A minibinder for a Bacillota nucleotidyltransferase domain-containing protein

The starting design was a 75-residue minibinder that rested its first and third helices and a proline-rich loop against the target, a nucleotidyltransferase domain-containing protein from Bacillota. All structures and binding effects here were computed, and none was checked by experiment.

Target sequence: MKLTRLEQEVLNQFVSHLGQVCPKQIRSVILYGSKARGDSTPDSDLDILLLVKDRRQIDRDKIYDFILDAELEHSIDISLSIYDAKEFDRMTRWQIPFAANVARDGEVLWRV

Starting binder: QPRPSRRRRRLIRRIVRRIARRGGFRRPRGLLALVRRVLGPDDDFEFNPPPDPNAPPNPDDDLYQLRRLLRRRNQ

In helix 1, binder R10, R14 and R18 paired with the target's acidic D43, D45, E71 and D77. Loop residues P56 and P57 lay against target F98. In helix 3, binder D60 and D61 paired with target R55 and R60, while binder Y64 and R68 leaned on target Y64. Each trial made substitutions in the current lead, the best binder so far, and was compared with it.

Trial 1. R7→N, N54→R, D62→E and R68→Q were made together. Binder R7 and D62 had only grazed the target, N54 had hydrogen-bonded to target N101, and R68 had formed salt bridges with target D61 and D65. The variant ranked far lower and could not be placed reliably on the target. Losing the charge at 68 may have contributed, but no substitution could be singled out.

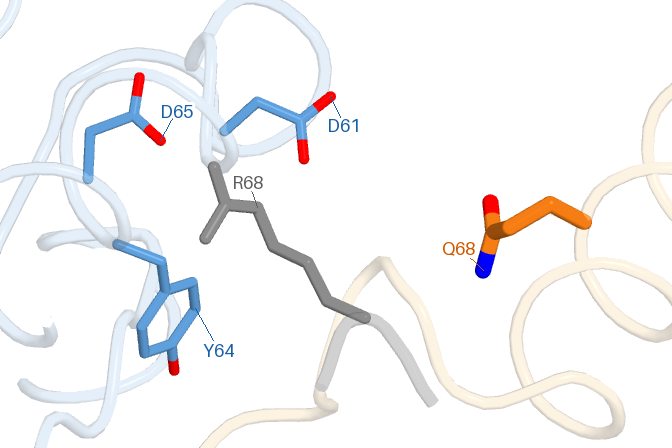
R68→Q near target D61, Y64 and D65, with the variant laid onto the earlier pose, the old side chain gray, the new one orange and target residues blue. Dashes in these pictures mark polar contacts in a single prediction; the text follows the consensus of the predictions, so the two can differ.

Trial 2. R18→K and D61→N changed a helix 1 residue paired with target D45 and a helix 3 residue paired with target R55 and R60. Predicted affinity decreased sharply. Binder K18 kept its salt bridge, but the neutral N61 lost its pairing with the arginines, and neighboring D60 let go of target R55. The missing negative charge was the likelier cause.

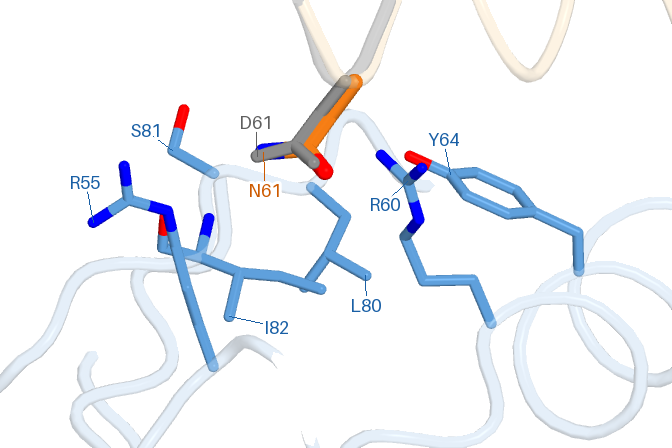
D61→N among target R55, R60, Y64, L80, S81 and I82.

Trial 3. The substitutions were R8→G, R10→V, P53→S and N54→Y. Binder R10 had paired with target E71 and N54 had hydrogen-bonded to target N101, while the other two made only glancing contact. The variant came out behind in the prediction. Binder Y54 packed against target P97 and N101 without the hydrogen bond, and G8 and V10 made no lasting contact. Lost polar contacts, or a helix loosened by glycine, could explain the drop.

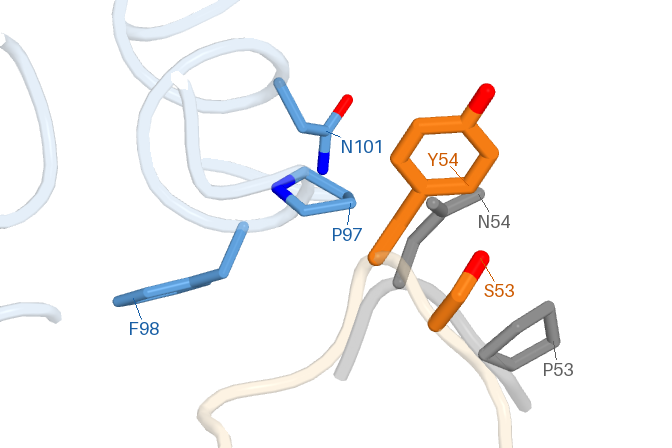
N54→Y and P53→S beside target P97, F98 and N101.

Trial 4. R14→Q and R68→K replaced arginines that had paired with target D43, D45 and D77 and with target D61 and D65, respectively. Predicted binding was essentially unchanged, and the current lead stayed. Binder Q14 hydrogen-bonded to target D77 and the D43 backbone, while K68 kept the salt bridges and lay along target Y64, D65 and L68. Either both were tolerated or their effects canceled.

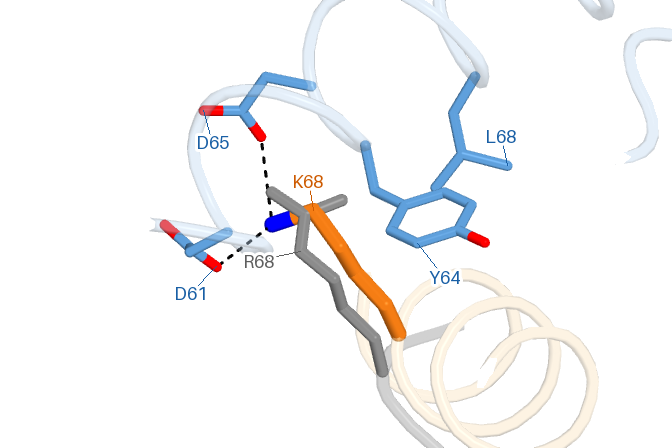
R68→K with target D61, Y64, D65 and L68.

Trial 5. R14→H alone altered the helix 1 arginine that reached target D43, D45 and D77. Predicted affinity increased, and this became the current lead. Binder H14 hydrogen-bonded to target D45 and D77 and packed against D77, while binder R22 gained a salt bridge to target D47. The acidic patch apparently did not need a full positive charge here, and a compact hydrogen-bonding ring may have fitted better than arginine.

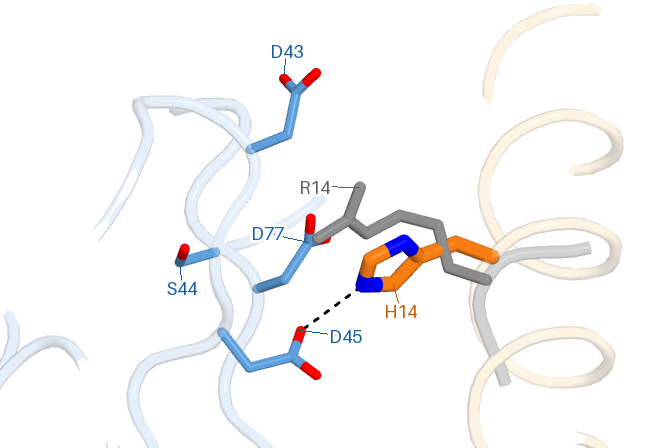
R14→H facing target D43, S44, D45 and D77.

Trial 6. L69→Y enlarged a helix 3 residue that had just brushed target L68. The variant ranked about level and was not kept. Binder Y69 packed against target L68 and hydrogen-bonded to E71, so added contacts did not guarantee a predicted gain.

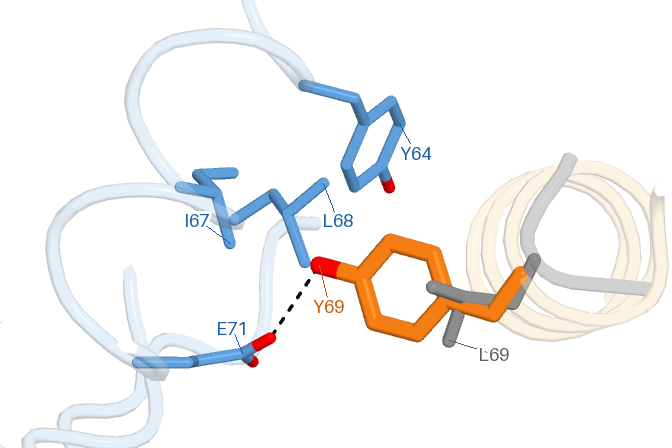
L69→Y near target Y64, I67, L68 and E71.

Trial 7. L69→F put a different ring in place of the same leucine at the edge of target L68. Predicted binding was reduced. Binder F69 packed against target L68 but had no hydroxyl to offer E71. A bulky ring here may have carried a cost that tyrosine's hydrogen bond repaid.

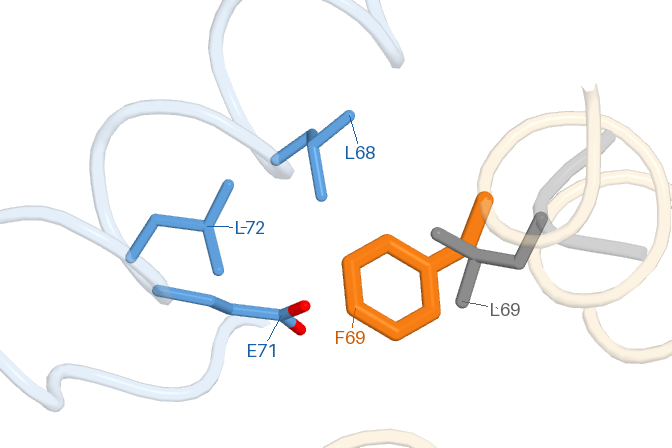
L69→F near target L68, E71 and L72.

Trial 8. A55→I changed a loop residue that skimmed target F98, and D61→W changed the aspartate that paired with target R55 and R60 and packed against S81 and I82. The variant fell far behind in the prediction, with no dependable binding pose. Tryptophan removed the charge and probably crowded the site. Together with trial 2, this pointed to a need for aspartate at binder position 61, though neither trial changed it alone.

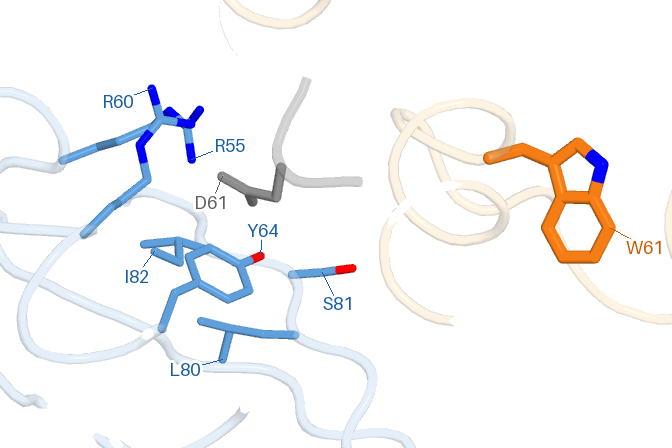
D61→W, laid onto the earlier pose, among target R55, R60, Y64, L80, S81 and I82.

Trial 9. R7→I was combined with R68→K. Binder R7 had packed against target L72 and hydrogen-bonded to its backbone and to S75, and R68 had paired with target D61 and D65. The variant ranked higher and became the current lead. Binder I7 packed against target L72, which L11 now reached too, and K68 kept the salt bridges while adding packing on target D65 and L68. Better cover of these exposed leucines may have helped, though the credit could not be divided.

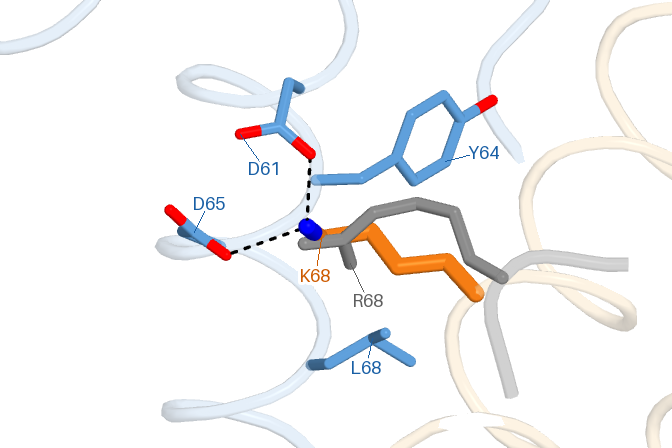
R68→K against target D61, Y64, D65 and L68.

Trial 10. I7→S, L11→R, H14→R and N54→D came together. Binder I7 and L11 had covered target L72, H14 had hydrogen-bonded to target D45 and D77, and N54 had rested on target N101. Predicted affinity decreased. Binder R11 paired with target E71 and R14 with D45 and D77, but the packing on L72 faded. Binder D54 paired with target R37 while sitting close to the like-charged D105. The new salt bridges apparently did not make up for the lost packing and possible repulsion.

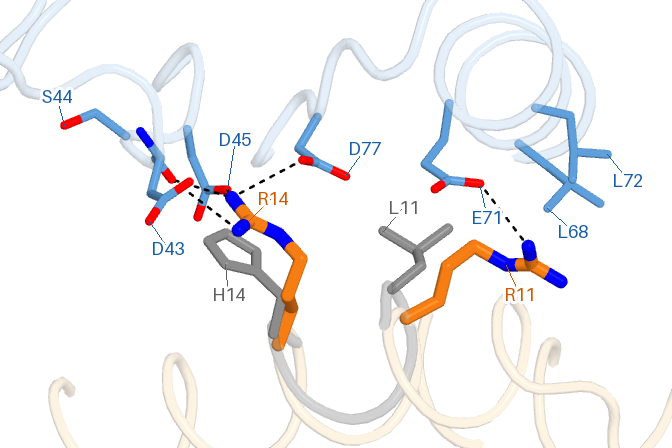
H14→R and L11→R with target D43, S44, D45, L68, E71, L72 and D77.

Trial 11. The substitutions were I7→R, R27→M, R29→P and Q65→H. Binder I7 had packed against target L72, R27 and R29 had no lasting target contact, and Q65 had packed against target Y64 and hydrogen-bonded to E71 and the I78 backbone. The variant came out ahead in the prediction and became the current lead. Binder R7 packed against target L72 and bonded to its backbone. Binder H65 kept the contacts with target Y64 and E71, gave up I78 and added packing on L68. Its ring plausibly suited this partly polar, partly hydrophobic spot, but M27 and P29, still off the interface, could have acted through the binder's fold.

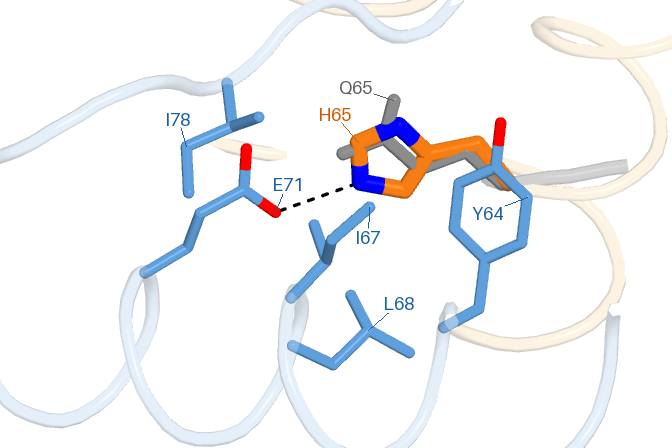
Q65→H among target Y64, I67, L68, E71 and I78.

Trial 12. R10→Y, P53→S, D60→K and K68→R were made together. Binder R10 had paired with target D77, D60 with target R55 and R60, and K68 with target D61 and D65, while P53 had grazed target P97 and F98. Predicted binding was reduced. Binder R68 kept its salt bridges, but Y10 hardly reached the target and K60 put a positive charge beside target R55. That charge reversal was a likely contributor.

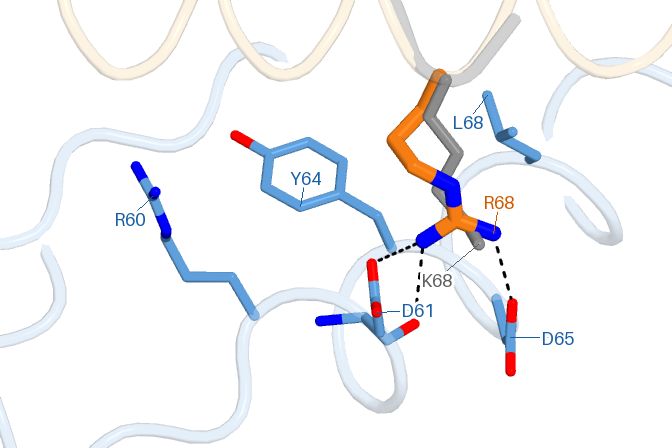
K68→R with target R60, D61, Y64, D65 and L68.

Trial 13. H14→K and Y64→F replaced the histidine bonded to target D45 and D77 and the tyrosine that packed against target R60, D61 and Y64 and bonded to the D61 backbone. Predicted affinity held about steady, and neither was kept. Binder K14 formed salt bridges with target D45 and D77, and F64 kept the packing without the hydrogen bond. The ring seemed to matter more than its hydroxyl.

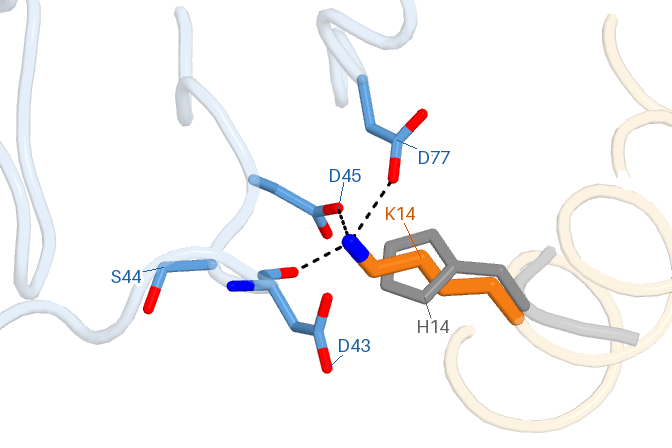
H14→K facing target D43, S44, D45 and D77.

Trial 14. K68→W alone replaced the lysine that paired with target D61 and D65 and lay along Y64 and L68. The variant ranked lower. Binder W68 packed against all of these residues but formed no salt bridges, suggesting that bulk could not stand in for positive charge beside the aspartates.

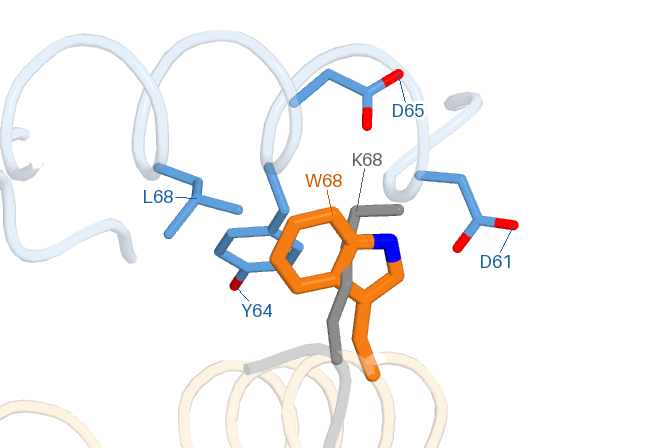
K68→W against target D61, Y64, D65 and L68.

Trial 15. V38→A, at a helix 2 position off the interface, accompanied Y64→F, at the ring resting on target R60, D61 and Y64. Predicted binding was about the same, so the current lead stood. Binder A38 stayed clear of the target and F64 preserved the packing, again suggesting a dispensable hydroxyl.

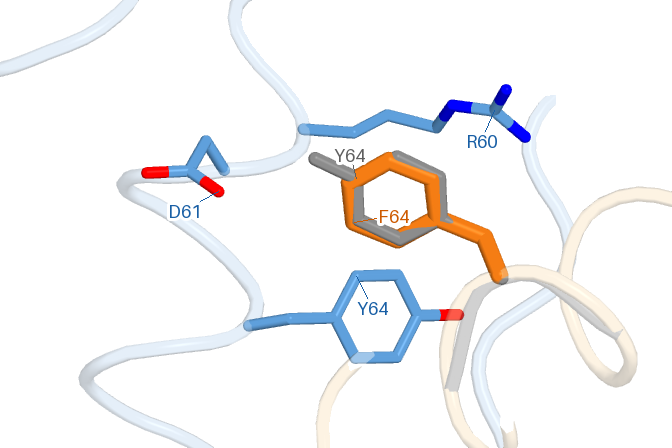
Y64→F with target R60, D61 and Y64.

Trial 16. Y64→F, at the same packed ring, was paired with N74→Q, near the binder's end and without lasting target contact. The variant drew level in the prediction and was not adopted. Binder F64 packed as the tyrosine had, and Q74 stayed off the interface, which probably explained the tie.

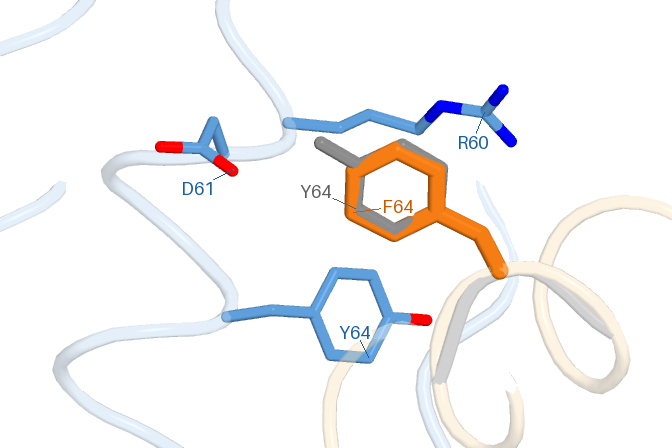
Y64→F beside target R60, D61 and Y64.

Trial 17. H14→K, at the residue bonded to target D45 and D77, came with A20→L, at a helix 1 position off the interface. The ranking hardly moved, and the current lead remained. Binder K14 paired with both aspartates and L20 made no lasting contact, while R7 and L11 slipped off target L72. As in trial 13, lysine looked like a workable alternative to histidine.

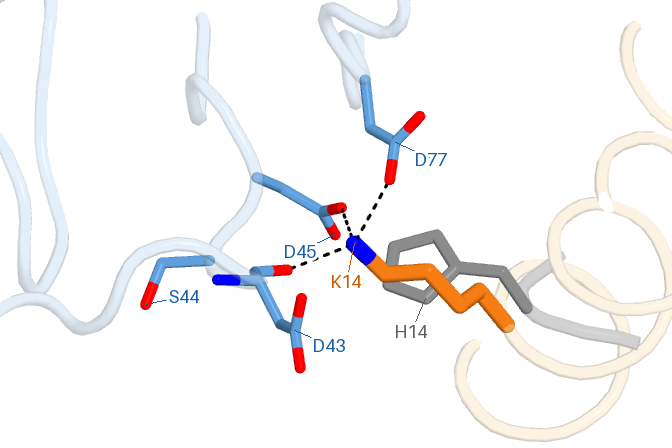
H14→K near target D43, S44, D45 and D77.

Trial 18. The substitutions were R7→S, A55→P, H65→R and K68→A. Binder R7 had packed against target L72, A55 had grazed target F98, H65 had touched target Y64, L68 and E71, and K68 had paired with target D61 and D65. The variant came out behind in the prediction. Binder R65 gained salt bridges to target D45 and E71 but left L68, S7 kept only a backbone hydrogen bond, and A68 lost the salt bridges and nearly all packing. Those losses probably outweighed the new charge pairs.

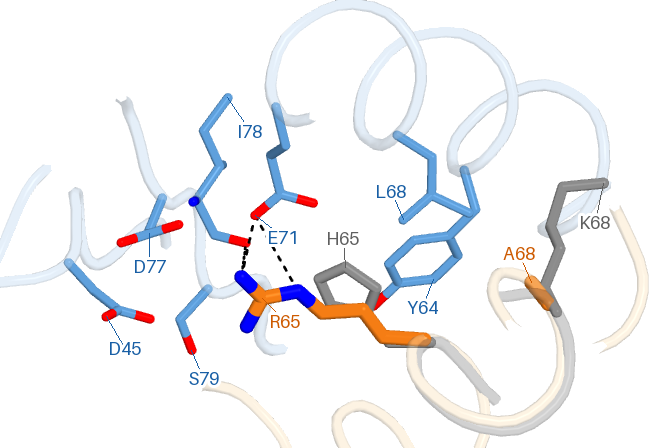
H65→R and K68→A with target D45, Y64, L68, E71, D77, I78 and S79.

Trial 19. R8→E, H14→K, H65→R and K68→R were combined. Binder R8 had brushed target L72, H14 had bonded to target D45 and D77, and H65 and K68 had both packed against target Y64 and L68. Predicted affinity decreased. Binder K14, R65 and R68 all formed salt bridges, but R65 no longer packed against target L68, nor R68 against target Y64. Poorer packing may have been responsible, as may E8 adding negative charge near an acidic surface.

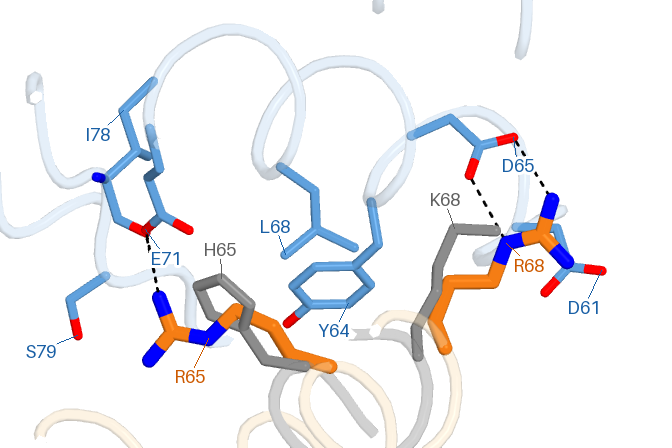
H65→R and K68→R with target D61, Y64, D65, L68, E71, I78 and S79.

The best design was the one from trial 11. It carried R14→H, R27→M, R29→P, Q65→H and R68→K, ranked far higher than the start, and had a confidently predicted interface.

Final binder: QPRPSRRRRRLIRHIVRRIARRGGFRMPPGLLALVRRVLGPDDDFEFNPPPDPNAPPNPDDDLYHLRKLLRRRNQ

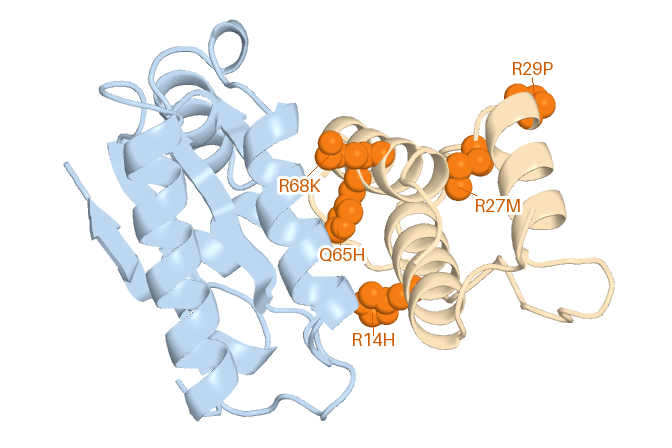
The whole final complex, with the target pale blue, the binder pale orange and the side chains that differ from the start as orange spheres.

For this target, the predictions favored matched charges alongside close packing on helix 3. Binder positions 60 and 61 were best left as aspartates facing target R55 and R60. Position 68 favored lysine, whose charge met target D61 and D65 while its chain lay along Y64 and L68. Either tyrosine or phenylalanine served at binder position 64, and histidine at 65 combined packing with a hydrogen bond to target E71.

On helix 1, the predictions favored histidine over arginine at 14, facing target D45 and D77, with lysine a comparable option. The best design also kept arginines at 10 and 18 against that acidic patch, and covered target L72 with R7 and L11. Its loop prolines 56 and 57 packed against target F98 but were never varied.

The clearest substitutions to avoid were tryptophan at binder position 68 and phenylalanine at 69, each of which reduced predicted binding by itself. Combined substitutions also argued against removing the negative charge at 60 or 61, replacing N54, using arginine at 65, or giving up packing on target L68 and L72 for extra salt bridges.